Fitting a nanobody to a GIY-YIG domain protein

A surface that mixes oily side chains with charged ones poses a chemical problem: a binder must cover the first without stranding the second away from water. The site studied here, on a GIY-YIG domain-containing protein from candidate-phyla bacteria, is such a surface, with phenylalanines and leucines among lysines and acidic residues.

Target sequence: MEEQIYAVYIMTNFENTTLYTGFSSQLKQRIWQHKQKLVPGFTQKYNLTKLVYFEVGDDYDSTLAREKQIKAGSRADKIKLIESKNPKWLDFYDEL

Starting nanobody (VHH): EVQLVESGGGLVQAGGSLRLSCVASGITEDRFLMAWYRQPPGNERDWVATILIGGTVYADSVKGRFTVSRDNAKNTLYLQMNSLEPEDTATYYCWDFFHNIWGQGTLVTVSS

Predicted starting complex, target first:
Amino acid sequence: MEEQIYAVYIMTNFENTTLYTGFSSQLKQRIWQHKQKLVPGFTQKYNLTKLVYFEVGDDYDSTLAREKQIKAGSRADKIKLIESKNPKWLDFYDEL
Amino acid sequence: EVQLVESGGGLVQAGGSLRLSCVASGITEDRFLMAWYRQPPGNERDWVATILIGGTVYADSVKGRFTVSRDNAKNTLYLQMNSLEPEDTATYYCWDFFHNIWGQGTLVTVSS
């Protein structure tokens, strides 16, 4: 496969209280790694295992720029973004 | 190029029914995460329902009255709307999570 897919995503815990913004070229594998606690750092420490938002892109630079934009936003900005597309805070992992 | 086209909107009396369609073109995979939204006149776009592999999740305001279904052979998502109320008046849109696209919308007007 020569075509590359990129994604920006937001993870949260069961209680929807802590948010993490990330970027990956292998979204399903990356979220699986988070769920297995195989990624050292913030998501492991705070038990962030739900995928509640993602955007897919086919361009590395534009998708990474989008991730930086989302990451720089406030907690309220992130909540508004999530709820605009996923107001029930569903875990989208099984849809990948 | 992926495109979404909604249709089936129109004028209906309160208590009536309509069936909306969202036809997706250019989709080459069978992954499917789509949703229905609506925008009442002068208001923000509201979530209506999201179809998942394990079933559909509905907004409380439409639960029991609206049903989402799909026809994978036709790449079409349906919204069956029953027991319509004037508050259901809105432009209805479908959204595709994997492609980050909206359709153009179809207007539903429910008269009392």

All structures and binding outcomes here are computed predictions, not measurements. Numbering runs sequentially along each chain and follows no antibody scheme. Residues belong to the binder unless marked as the target's. Each candidate is made from the best design so far and compared with it.

1. Is binding stronger or weaker with L52A/Y58A? Prediction: much weaker. In CDR2, L52 rests against target L90 and E95, while Y58 only grazes target K88. Alanine strips most of both side chains, and the candidate has no reliable modelled pose. Lost nonpolar contact at 52 is a plausible cause, though the two mutations cannot be separated. The starting design stays.

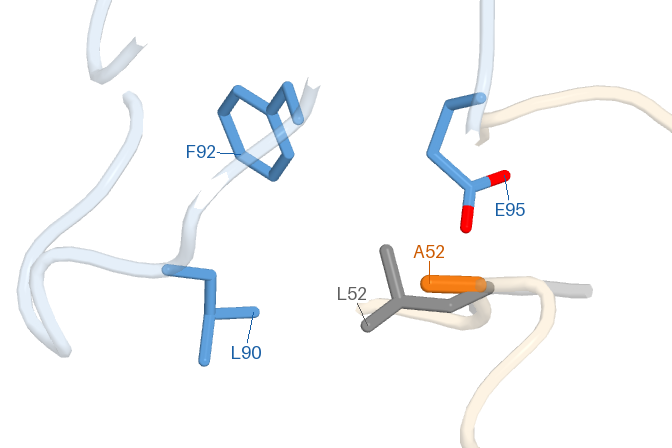
L52A near target L90, F92 and E95, with the old side chain gray, the new one orange and target residues blue. In every panel, a dashed line is a polar contact in that particular model; the text counts only contacts that most of the models share.

2. Does the L33V/F97Y candidate bind more tightly than the best design so far? Prediction: no, less tightly. L33 in CDR1 lies against target F54, F92 and E95, and F97 in CDR3 against target K85 and F92. Valine shortens the first side chain, and tyrosine adds a hydroxyl to the second. Either could disturb the packing around target F92, but no dependable pose emerges to show it.

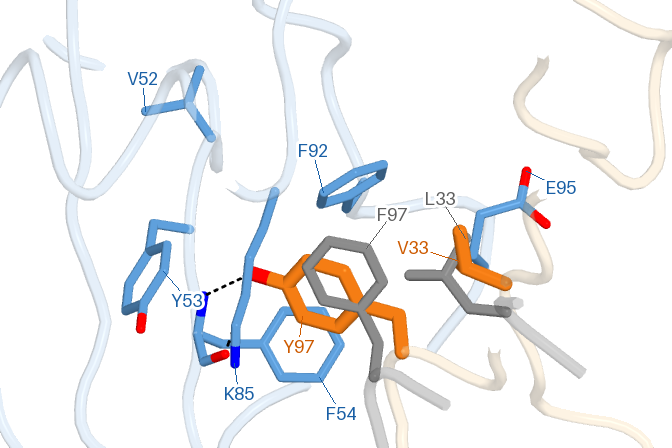
L33V and F97Y near target F54, K85, F92 and E95.

3. Is the binder improved by L52P/Y58G? Prediction: it appears not; binding worsens greatly. The leucine that meets target L90 and E95 is again removed, along with the ring at 58. Proline restricts the backbone and glycine loosens it, so CDR2 may also change shape. The model cannot place this candidate with confidence.

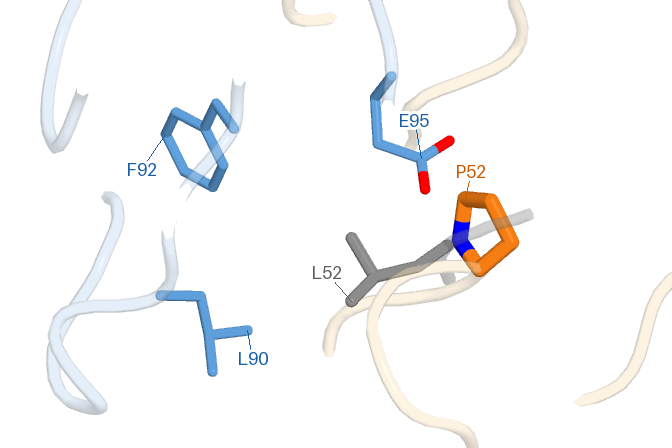
L52P near target L90, F92 and E95.

4. Could L33E/L52E/Y58Q boost affinity for the target? Prediction: no, it likely reduces binding sharply. Both leucines touch target E95 as well as nonpolar residues. Glutamates would bring negative charge to that acid and be costly to bury. This is an inference, since the pose is uncertain and Y58 changes too.

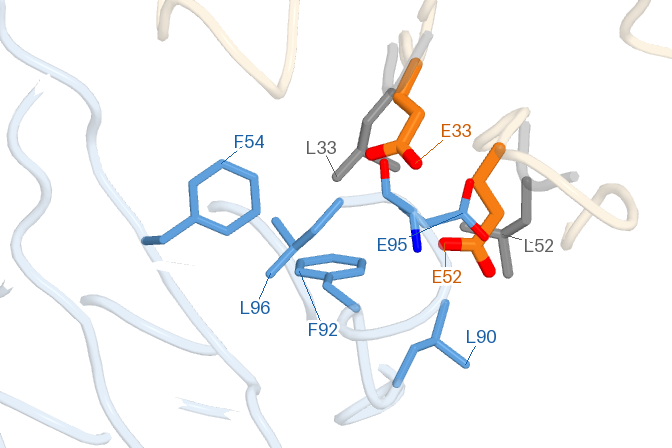
L33E and L52E, laid onto the earlier design's pose, near target F54, L90, F92 and E95.

5. With L52R alone, is binding stronger or weaker? Prediction: weaker. Arginine might in principle pair with target E95, but no convincing pose supports that. The leucine it replaces also covers target L90, which suggests that the position needs a well-fitting uncharged surface more than a complementary charge.

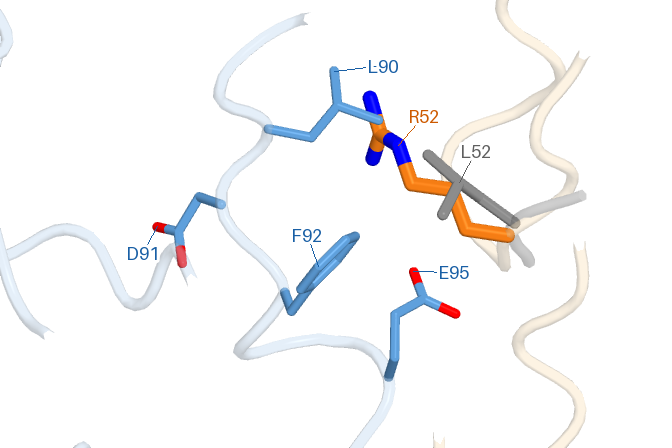
L52R near target L90, D91, F92 and E95.

6. Does R31S make the nanobody bind more tightly? Prediction: no, far less tightly. R31 in CDR1 leans on target L96, the chain's last residue. Serine lacks both the reach and the positive charge, either of which could matter beside this acidic tail. With no trustworthy pose, the cause stays open, and the starting design is still the best.

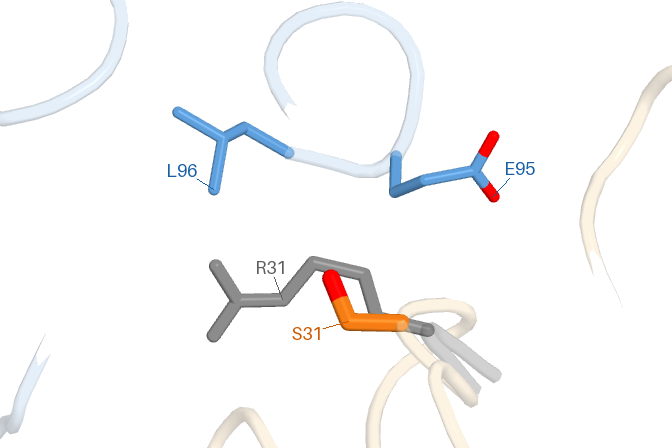
R31S near target E95 and L96.

7. Does N100E improve the binder? Prediction: it appears so. N100 in CDR3 forms a hydrogen bond to the backbone of target V56. Glutamate keeps that bond and also packs against target E55, despite their like charges. Elsewhere, T50 gains contact with target L90, while Y37 loses its hydrogen bond to the backbone of target S84. The added packing may outweigh the repulsion, though the contacts do not settle this. N100E is carried forward.

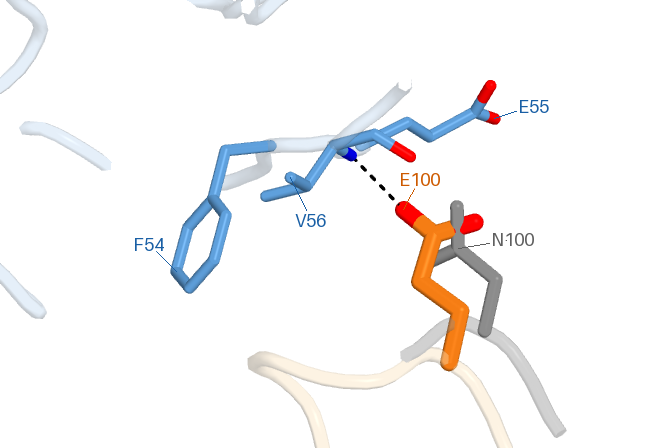
N100E near target F54, E55 and V56.

8. Could M34K/I53R raise affinity? Prediction: yes, it likely boosts binding. Position 34 in CDR1 has no steady target contact before or after. In CDR2, R53 preserves the isoleucine's packing and backbone hydrogen bond with target E95, and adds a hydrogen bond to the backbone of target D94. Framework Y37 meanwhile shifts from target K85 back to the backbone of target S84. A long, positive hydrogen-bond donor suits this acidic stretch, but neither mutation is tested alone. Both are kept.

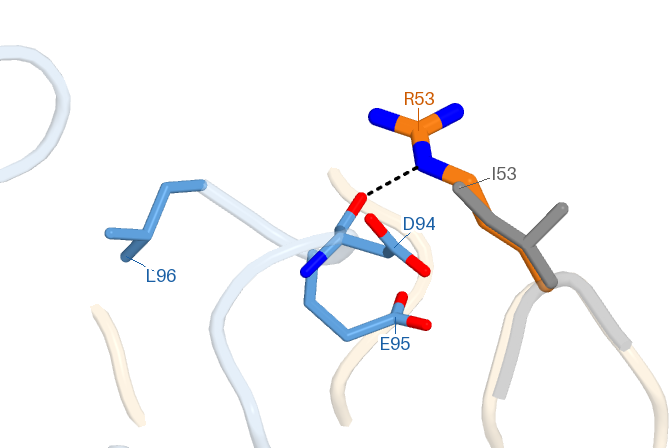
I53R near target D94, E95 and L96.

9. Which word fits binding after L33I, stronger or weaker? Prediction: weaker, by a wide margin. Isoleucine still touches target F54, F92 and E95, but its surroundings shift. F97 gains target Y53, and F98 trades target L96 for target V56. D60 loses its salt bridge to target K88, and E100 its hydrogen bond to target V56. Branching closer to the backbone seems to change how the binder sits, even with side-chain size unchanged.

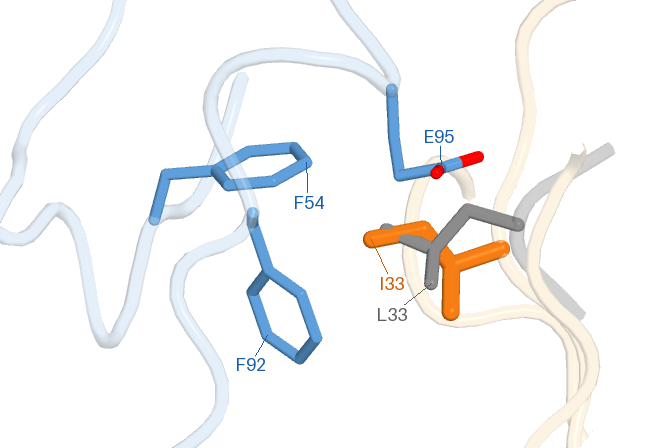
L33I near target F54, F92 and E95.

10. Does the T50I candidate hold the target more tightly? Prediction: no, much less tightly. Threonine and isoleucine at this CDR2 position both contact target L90. With isoleucine, Y37 moves its backbone hydrogen bond from target S84 to target K85, E100 packs against target V56, and the salt bridge from D60 to target K88 disappears. Extra bulk or the missing hydroxyl may be responsible, but these modest shifts do not explain so large a drop.

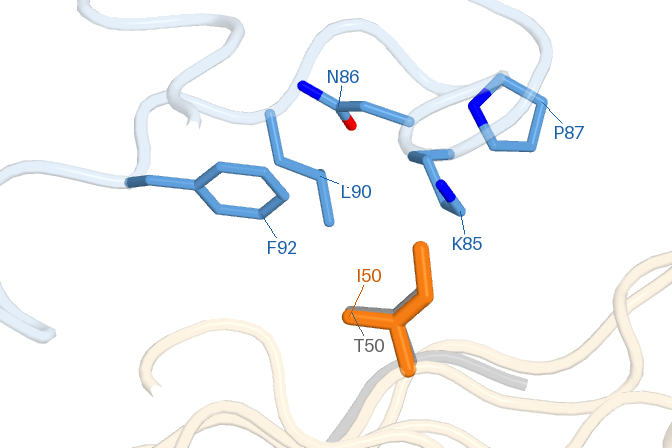
T50I near target K85, P87, L90 and F92.

11. Is F97M an improvement? Prediction: it appears not; binding worsens. F97 now spans target F54, K85 and F92. Methionine keeps the phenylalanines but loses the lysine. W102 also parts from target K85, and F98 from target L96. A flat, rigid ring probably supports this cluster better than a flexible chain does.

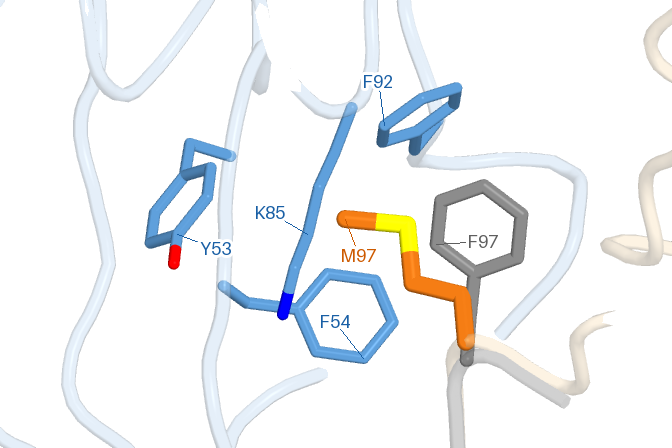
F97M near target F54, K85 and F92.

12. Could L52I/F98W strengthen binding? Prediction: no, it likely weakens it. In the best design so far, L52 touches target F92 and E95, whereas isoleucine reaches only the glutamate. In CDR3, tryptophan retains the contacts of F98 with target F54 and L96, finding no new partner for its larger ring. Poorer coverage at 52 could explain the result, but either mutation may contribute.

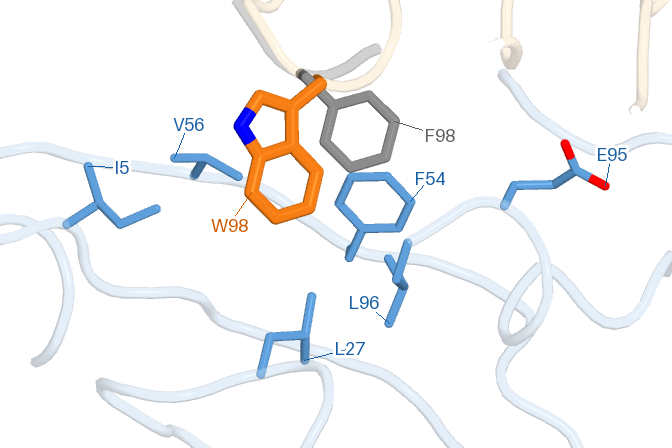
F98W near target F54, V56, E95 and L96.

13. Is binding stronger or weaker with F98T? Prediction: weaker. The phenylalanine covers target F54 and L96, while the small, polar threonine merely brushes target V56. W102 also loses target K85. This single mutation suggests that the nonpolar patch needs a side chain large enough to cover it.

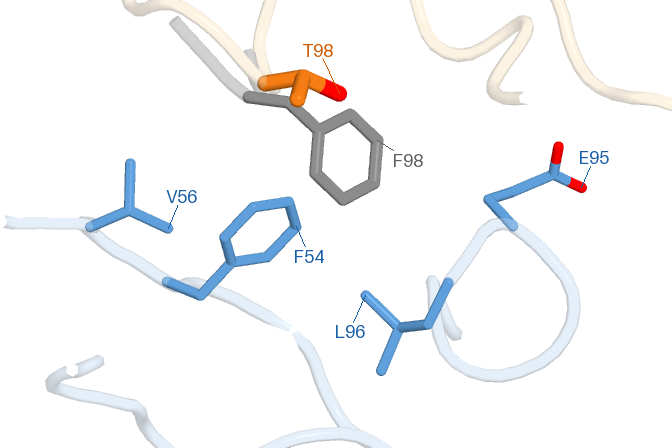
F98T near target F54, V56, E95 and L96.

14. Does L33A/R53G/F98Y give tighter binding than the best design so far? Prediction: no, far looser. Alanine removes most of the side chain facing target F54, F92 and E95. Glycine removes the arginine that reaches target D94, and tyrosine adds a hydroxyl near target F54 and L96. No reliable pose results, and the loss cannot be assigned to one mutation.

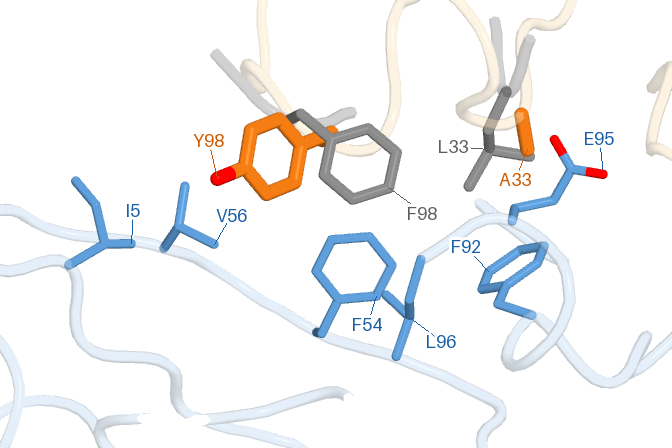
L33A and F98Y near target F54, F92, E95 and L96.

15. Is the binder improved by D30S/R31K/L52Y? Prediction: it appears so. Position 30 in CDR1 makes no lasting target contact either way, and K31, like the arginine by this stage, only skims target E95 and L96. Y52 lies against target L90 and E95, where leucine met target F92 and E95. T50 loses target L90, and D60 loses its salt bridge to target K88. A broad, uncharged ring may cover this spot well, and removing D30 may ease repulsion from the acidic tail, but no mutation is isolated. All three are carried forward.

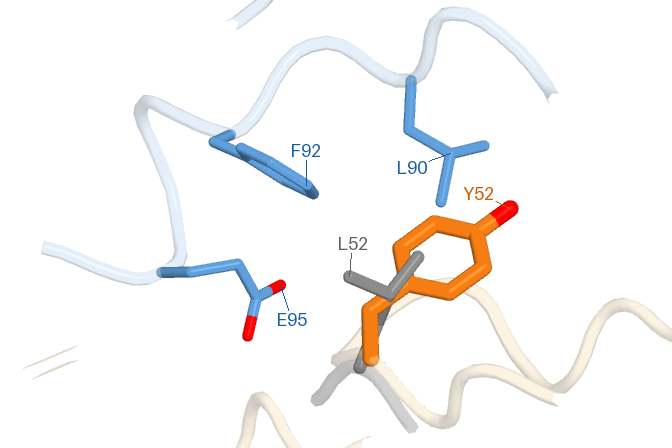
L52Y near target L90, F92 and E95.

16. Could L33I/Y58D boost affinity? Prediction: no, it likely reduces binding greatly. Aspartate replaces a ring that only grazes target K88, and might in principle attract that lysine, but the model finds no dependable pose. L33I, facing target F54, F92 and E95, has already been costly alone, so the effect of Y58D remains unclear.

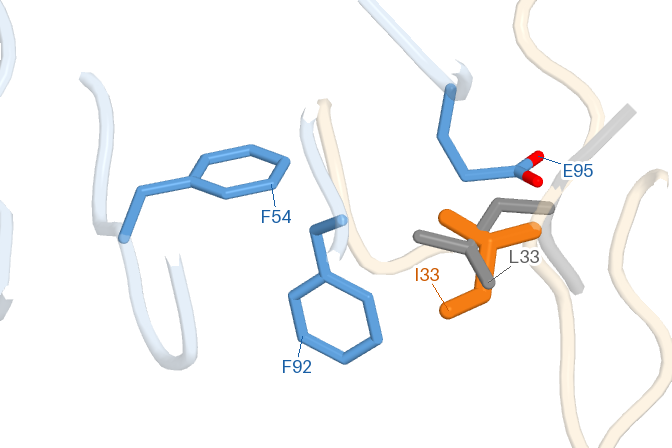
L33I near target F54, F92 and E95.

17. Stronger or weaker: how does the F97D/F98I candidate bind? Prediction: much weaker. Both CDR3 rings go, which together cover target F54, K85, F92 and L96. Aspartate could attract target K85, but it would also put a charge against aromatic surface, and isoleucine offers less cover than phenylalanine. The pose is uncertain, so this reading is an inference.

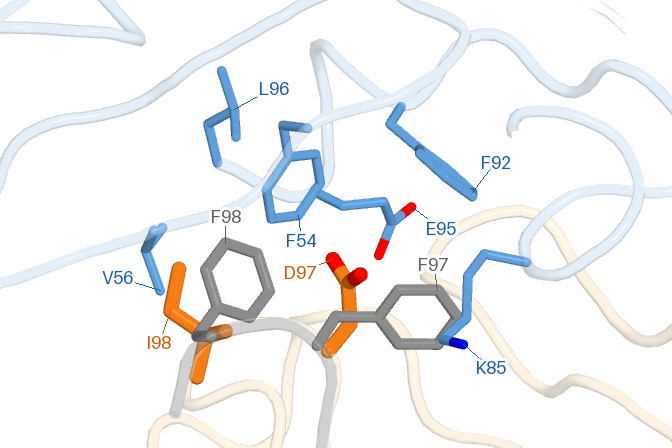
F97D and F98I, laid onto the earlier design's pose, near target F54, K85, F92 and L96.

The best design overall is candidate 15, carrying D30S/R31K/M34K/L52Y/I53R/N100E. Its modelled interface is confident, and it is predicted to bind far better than the starting nanobody.

Final sequence: EVQLVESGGGLVQAGGSLRLSCVASGITESKFLKAWYRQPPGNERDWVATIYRGGTVYADSVKGRFTVSRDNAKNTLYLQMNSLEPEDTATYYCWDFFHEIWGQGTLVTVSS

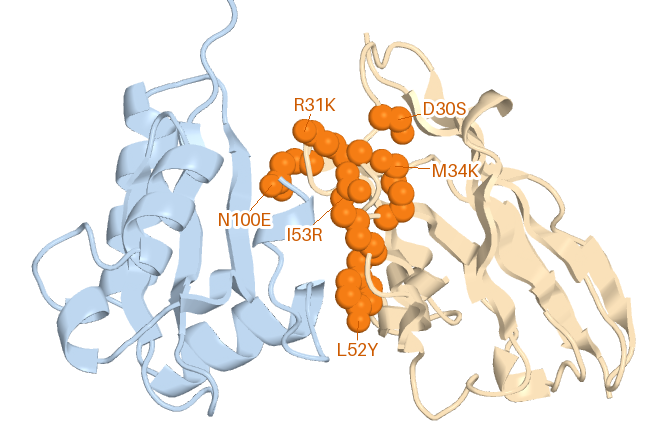
The whole final complex, with the target pale blue, the binder pale orange and side chains that differ from the start as orange spheres.

For this target, the predictions favor a closely fitted nonpolar center, with L33, F97 and F98 together covering target F54, F92 and L96. Position 33 prefers leucine even to isoleucine, and 97 and 98 do best as phenylalanine. Position 52 favors an uncharged side chain that covers target L90 and E95, either leucine or, in the best combination, tyrosine.

Around that center, the favored design has hydrogen bonds to the target's backbone: R53 to target D94 and E95, E100 to target V56, and Y37 to target S84. W47, V57 and W95, never varied, pack along the target's stretch from K85 to L90. The predictions also favor threonine over isoleucine at 50 and a long, positive residue at 31. Y58 is safest retained, though it is never changed alone.

They argue against shrinking or charging the central side chains, and against assuming that a similar or larger hydrophobic residue will fit. Charge pairing alone is a poor guide here: arginine at 52 lowers predicted binding beside target E95, while glutamate at 100 raises it beside target E55.